Engineer: The site on PM0491, an uncharacterized protein from Pasteurella multocida, mixes nonpolar helix surface with acidic and basic side chains. How does an antibody Fv cover the greasy parts without burying charges unpaired?

The target is: MQLVFSYIEHKSQVIPVCFWKENHQLHPLTGYLNDPMGGLNYFAFLDKVLSMLRDEDIQQGDISSNSWGVEIHGDQVYFCFLFAQEDTSLHFALSRAVLIDILVLWLAFRSQKPVAGYQEVLSFAEA

The starting Fv is: VH: QVQLVQSGAEVKKPGASVKVSCKASGYTFTSFPIHWVRQAPGQGLEWMGYIRPANGETKYNEKFRGKATMTSDTSASTAYMELSSLRSDDTAVYYCARTGKYVHAFKYWGQGTTVTVSS VL: DIVMTQSPSTLSASVGDRVTITCKASQDVNKFVAWYQQKPGKAPKLLISDATKLKSGVPSRFSGSGSGTEFTLTISSLQPDDFATYFCQQDLFYPWTFGQGTKLEIK

Backbone model:
Amino acid sequence: MQLVFSYIEHKSQVIPVCFWKENHQLHPLTGYLNDPMGGLNYFAFLDKVLSMLRDEDIQQGDISSNSWGVEIHGDQVYFCFLFAQEDTSLHFALSRAVLIDILVLWLAFRSQKPVAGYQEVLSFAEA
Amino acid sequence: QVQLVQSGAEVKKPGASVKVSCKASGYTFTSFPIHWVRQAPGQGLEWMGYIRPANGETKYNEKFRGKATMTSDTSASTAYMELSSLRSDDTAVYYCARTGKYVHAFKYWGQGTTVTVSS
Amino acid sequence: DIVMTQSPSTLSASVGDRVTITCKASQDVNKFVAWYQQKPGKAPKLLISDATKLKSGVPSRFSGSGSGTEFTLTISSLQPDDFATYFCQQDLFYPWTFGQGTKLEIK
């Protein structure tokens, strides 16, 4: 299972995107990472989410984005699409520790100088 | 409890190679990368890279690419680091380390393996 | 690579003193800084993660602060057991990098 972080040129801007190498269709994890957060500073959102995930005293927590319902339940994190919550094809579960690894690397990737075509490929064991 | 136990000290001549082992216990070995950290005599700490036992993925500090080769044996819950073409400036203590469950800080450390390279 | 610069390189203090060690990152590393204590012949020991989070079992006289580029480790009342070398480390950007160390000597 390979996750791709990429800088692409879009409308005269170089923007970061995240997608699965094997399938570029809508997926809860990549949807969550790409969600624009309604005008909030995205780095502030990531800081809040990482602080909650890294706090061992938090065994239940809401880290939802604008479009994706995302909840901490112990060592697992559960995803759904908020505008179609009964659509089980858009339900996803991920280890809390694995999500922390992904978000730290996503933060680091987004903190670099944007260079079109630059990519980082991340490999994780499947849950 | 999580434990990382390393192989014993090594004395080598220039040009030789050495393979340091790190046996993990007290957790699911495939759930976390094993990192390697170097400390030359009287010097600070240098991150060398990691191996992810679940899939064999490695990441190297470019300073050590070609010098260090990191592998693992899941059936033995053991990570290895091989240093090739040894030189006197490879003389150091080599640590294996693991991060915490939810933090990337090194919560668990092996006891260190001293590698001495002398003619 | 991110350079982590510690100061001072060597610090002498008396039992009971308040001691502060600083660490400056060459670029913004958010809160992703850890502090380690190392005694001669021993592996480093984690004291603090994420700039401020004290590891379980570490005495409460140790504390950390900072974000962005500037970080501090404080020992509120120095004890004889605190003689050691201290390292900061950033763990946001690969390669992960350590400060050069601060040797704390007790008078």

Analyst: None of these binders has been made or tested; structures and binding effects alike are predictions. Binder residues carry HC or LC for heavy or light chain, and unlabelled residues are the target's. Numbering is sequential along each chain.

Engineer: LC K53, in CDR-L2, only grazes target R54 and D55. Might LC K53->Y be expected to bind more poorly?

Analyst: Yes, far poorer binding is expected. The mutant has no reliable pose, and the lysine's faint contacts don't explain why.

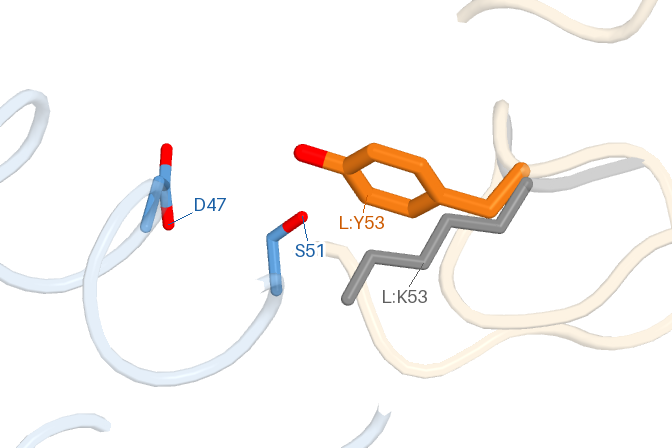
LC K53->Y with target D47 and S51, showing the old side chain in gray, the new in orange and target residues in blue. Each close-up shows one of several predicted models, with close polar atoms joined by dashes; the discussion ignores those that don't recur across predictions.

Engineer: LC L92, in CDR-L3, rests against L107 and A108. Does LC L92->W weaken the interaction?

Analyst: Yes, the predicted interaction weakens greatly. No dependable pose emerges; the indole is probably too bulky against this helix.

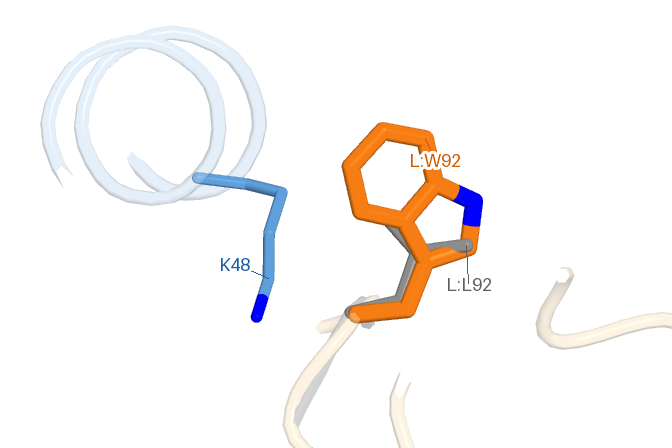
LC L92->W with target K48, the old binder overlaid on the new pose.

Engineer: In CDR-H2, HC N55 brushes S123 and F124, and HC E57 brushes S123. LC F93 lies against A108 and S111. Is HC N55->H/HC E57->Y/LC F93->A bad news for binding?

Analyst: Very bad news, by prediction, and the pose is uncertain. Losing the phenyl ring's packing may contribute, but the three effects can't be separated.

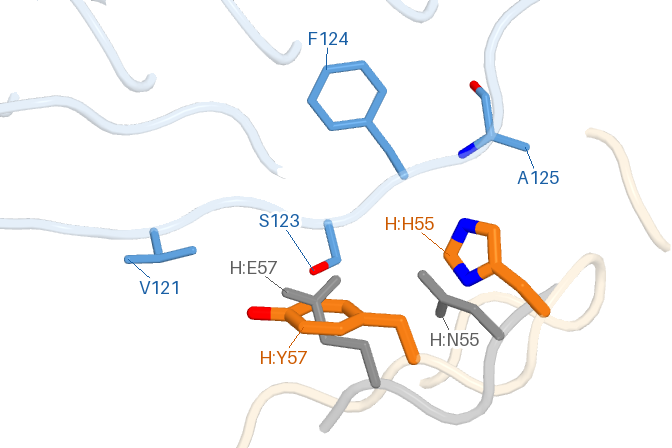
HC N55->H/HC E57->Y with target V121, S123, F124 and A125.

Engineer: HC H104, in CDR-H3, hydrogen-bonds to D101 and touches V104. Might HC H104->F bind more poorly?

Analyst: Yes, poorer binding is expected. Phenylalanine meets I100, D101 and V104 but cannot hydrogen-bond to the carboxylate, the likely cost. The heavy chain gains packing elsewhere, while LC L92 loses A108 and LC F93 loses S111.

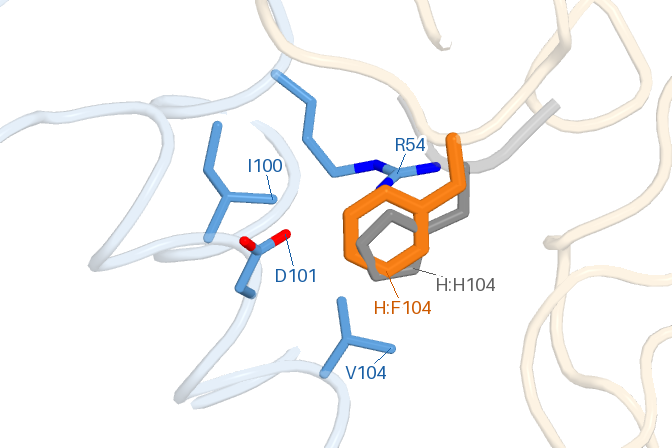
HC H104->F with target R54, I100, D101 and V104.

Engineer: HC Y102 nestles among R54, E56, R96 and I100 and hydrogen-bonds to D75. Does HC Y102->W weaken the interaction?

Analyst: Yes, severely, as modelled. No trustworthy pose remains, suggesting that tryptophan cannot reproduce tyrosine's fit and hydrogen bond.

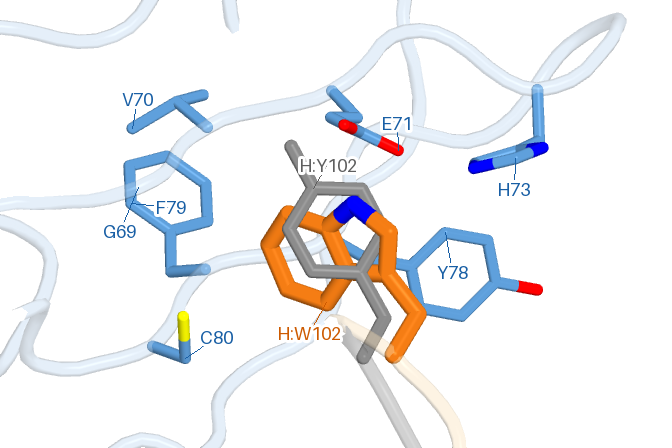
HC Y102->W with target E71, H73 and Y78, the old binder overlaid on the new pose.

Engineer: Beside that tyrosine, HC V103 skims R54. Is HC Y102->L/HC V103->E/LC L92->D, which also replaces the leucine on L107 and A108, bad news?

Analyst: Yes, predicted binding is far worse, with no settled pose. Losing the tyrosine or putting charge against nonpolar surface could each be responsible.

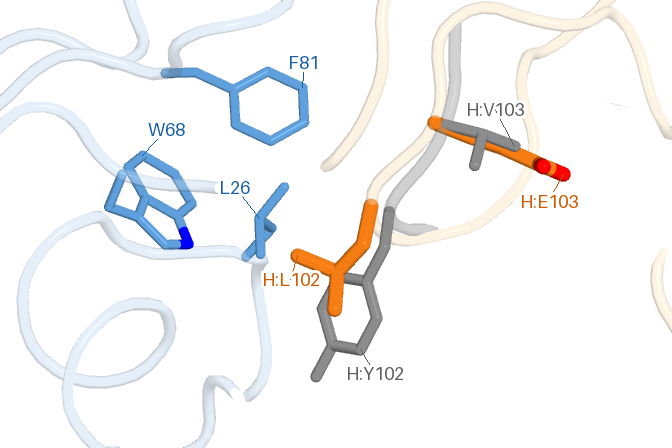
HC Y102->L/HC V103->E with target L26, W68 and F81, the old binder overlaid on the new pose.

Engineer: LC F32, in CDR-L1, leans on R54 and L107. Might LC F32->L bind more poorly?

Analyst: No, it should bind better, and it becomes the working design. Leucine contacts V104 instead, and LC N30 settles against L107. The smaller side chain may let the loop sit more comfortably.

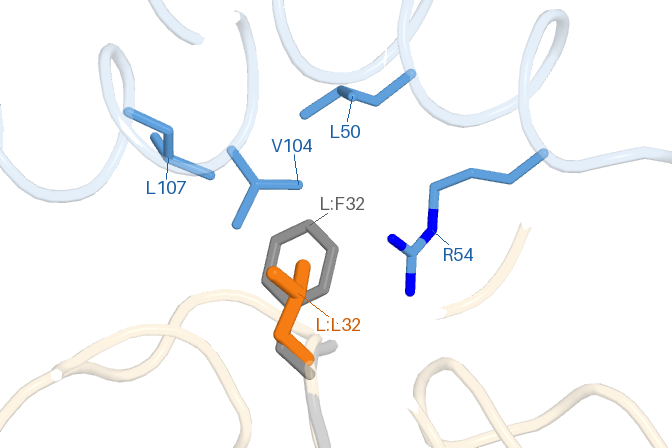
LC F32->L with target L50, R54, V104 and L107.

Engineer: Now HC R52 forms a salt bridge with D101, HC H104 hydrogen-bonds to D101 and touches V104, and LC F93 covers A108 and S111. Does HC R52->Y/HC H104->D/LC F93->L weaken the interaction?

Analyst: Yes, the computed interaction weakens sharply. HC Y52 makes no lasting contact, LC L93 keeps only A108, and LC Y94 loses L105. HC D104 pairs with R54 but sits near the like-charged D101. Trading that carboxylate's partners for repulsion plausibly outweighs new contacts elsewhere, though no replacement is isolated.

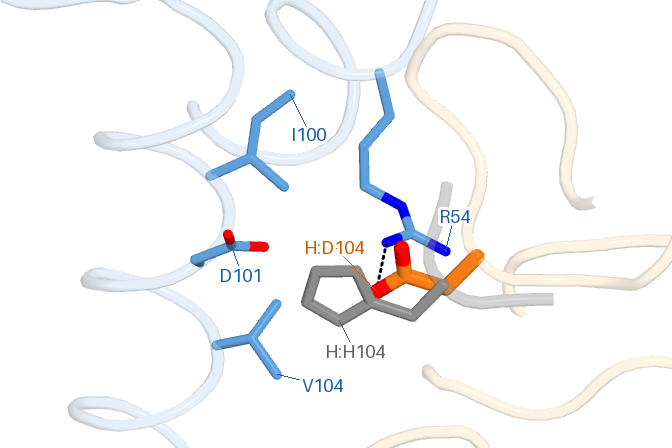
HC H104->D with target R54, I100, D101 and V104.

Engineer: HC Y102 holds D75 and its surrounding contacts, HC V103 rests on R54, and LC N30 on L107. Is HC Y102->T/HC V103->E/LC N30->G bad news?

Analyst: Yes, very bad for predicted binding, and no pose is credible. That fits a need for the tyrosine, although the added charge or glycine's flexibility may also matter.

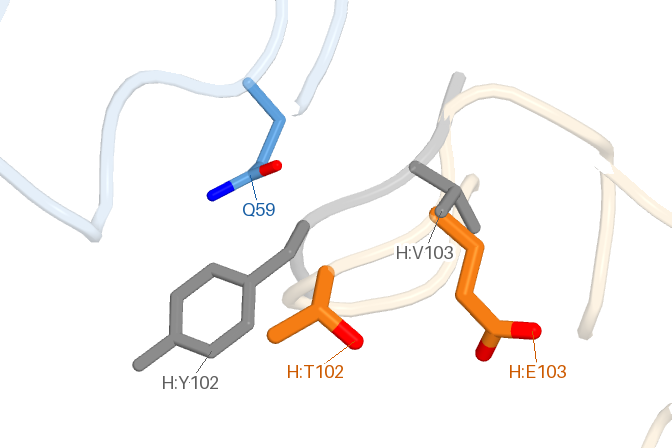
HC Y102->T/HC V103->E with target Q59, the old binder overlaid on the new pose.

Engineer: Might LC N30->S alone, shortening the residue against L107, bind more poorly?

Analyst: No, binding should be similar, and the working design keeps asparagine. Serine only grazes D47 and L107, so that packing seems to contribute little.

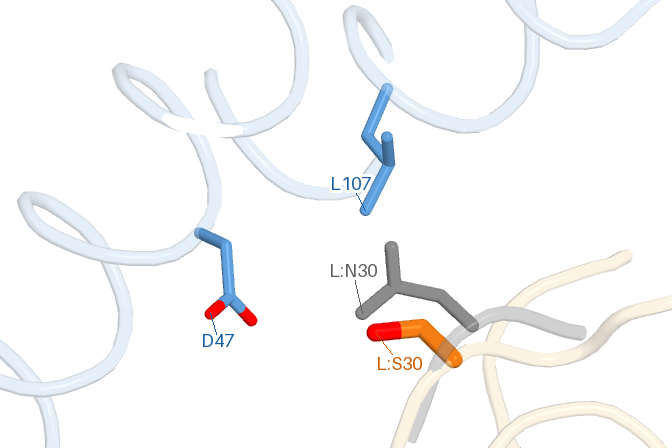
LC N30->S with target D47 and L107.

Engineer: LC K31 hydrogen-bonds to S51. Does LC K31->F weaken the interaction?

Analyst: No, the predicted interaction tightens, and the replacement joins the working design. The ring lies across D47, L50 and S51, while R54 gains packing from LC L32 and a salt bridge from LC D91. Covering this helix face is apparently worth more than the hydrogen bond.

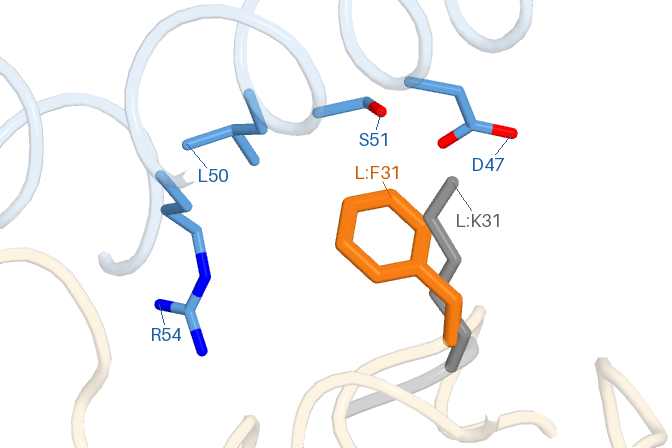
LC K31->F with target D47, L50, S51 and R54.

Engineer: HC K101, in CDR-H3, forms a salt bridge with D75. Is HC K101->I bad news?

Analyst: Yes, modelled binding is worse, so lysine stays. Isoleucine scarcely reaches E56 and A97. HC Y102 also loses its hydrogen bond to D75, HC R52 its bridge to D101, and LC F31 its contact with S51. The lysine's charge pair may position the wider interface.

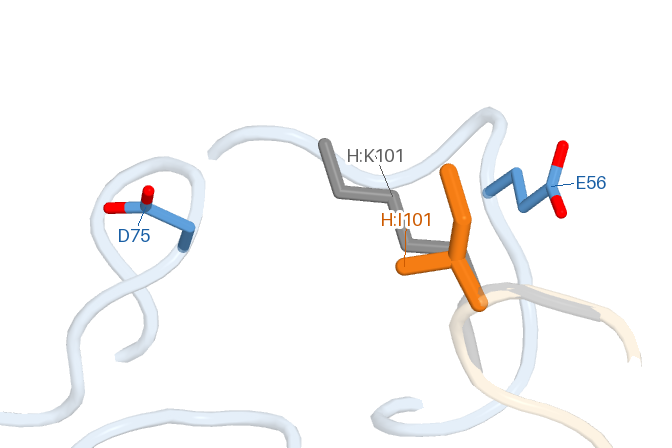
HC K101->I with target E56 and D75.

Engineer: LC N30 now hydrogen-bonds to D47 and touches L107. In CDR-L2, LC K53 brushes S51 and D55, and LC K55 has no persistent contact. Might LC N30->S/LC K53->R/LC K55->R bind more poorly?

Analyst: No, it should bind slightly better, and all three enter the working design. LC S30 keeps the bond to D47, LC R53 hydrogen-bonds to the backbone of target R54 and rests on D55, and LC R55 pairs with E56. Arginine's reach may help, though neither arginine is assessed alone.

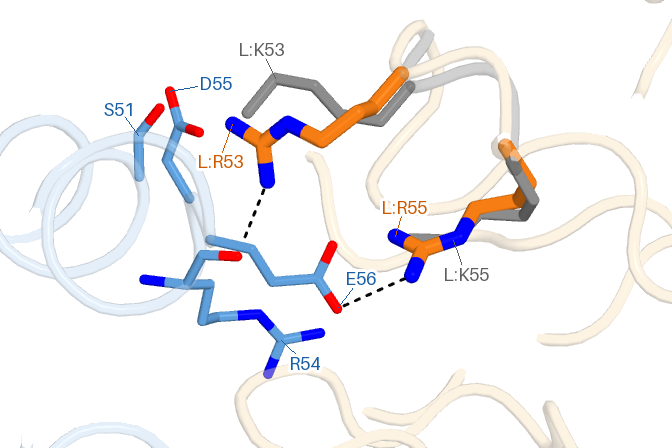
LC K53->R/LC K55->R with target S51, R54, D55 and E56.

Engineer: HC H104 sits against D101 and hydrogen-bonds to it. Does HC H104->Y weaken the interaction?

Analyst: No, the predicted interaction is essentially unaffected, and histidine stays. Tyrosine keeps the hydrogen bond and touches V104, while LC Y94 loses L105. Set beside phenylalanine, this suggests that a donor for D101 is what matters.

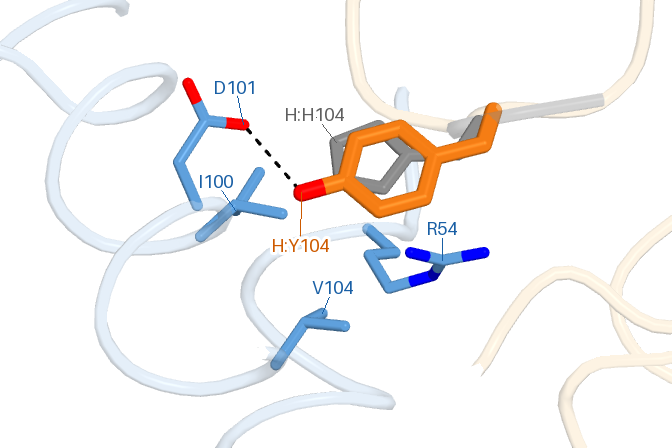
HC H104->Y with target R54, I100, D101 and V104.

Engineer: LC D91, in CDR-L3, forms a salt bridge with R54. Is LC D91->Y bad news?

Analyst: Yes, predicted binding is far worse. Tyrosine only skims R54 and V104. HC V103 and LC L32 both lose their packing on R54, and LC R55 loses its bridge to E56. The aspartate probably holds the target's arginine where other residues can gather around it.

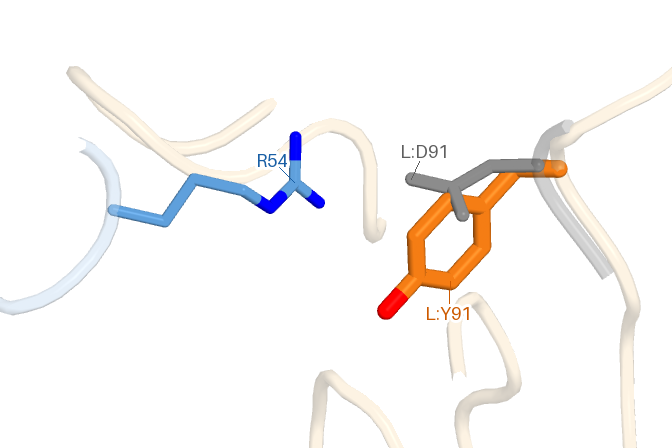
LC D91->Y with target R54.

Engineer: Which design ranks best overall?

Analyst: The one carrying LC N30->S/LC K31->F/LC F32->L/LC K53->R/LC K55->R. It is predicted to bind far better than the start, with a confidently modelled interface.

Its sequence is: VH: QVQLVQSGAEVKKPGASVKVSCKASGYTFTSFPIHWVRQAPGQGLEWMGYIRPANGETKYNEKFRGKATMTSDTSASTAYMELSSLRSDDTAVYYCARTGKYVHAFKYWGQGTTVTVSS VL: DIVMTQSPSTLSASVGDRVTITCKASQDVSFLVAWYQQKPGKAPKLLISDATRLRSGVPSRFSGSGSGTEFTLTISSLQPDDFATYFCQQDLFYPWTFGQGTKLEIK

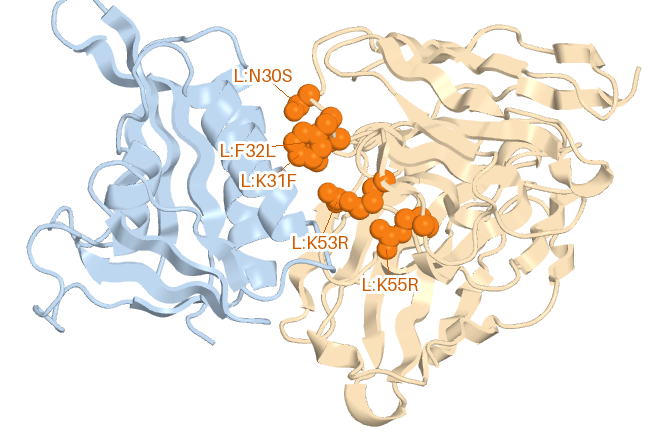
The whole final complex, with the target pale blue, the binder pale orange and side chains that differ from the start as orange spheres.

Engineer: What does this target want from a binder?

Analyst: The predictions favor partners for its charges: LC D50 and LC D91 for R54, HC K101 for D75, and HC R52 plus a hydrogen-bonding ring, histidine or tyrosine, at HC 104 for D101. Arginines at LC 53 and LC 55 may add a little along the acidic loop. For packing, they favor tyrosine at HC 102, phenylalanine at LC 31 and leucine at LC 32, with LC L92, LC F93 and LC Y94 covering the helix from L105 to S111. LC 30 accepts asparagine or serine.

They disfavor tryptophan at HC 102 or LC 92, tyrosine at LC 53, and trading the polar partners of R54, D75 or D101 for side chains that offer only bulk.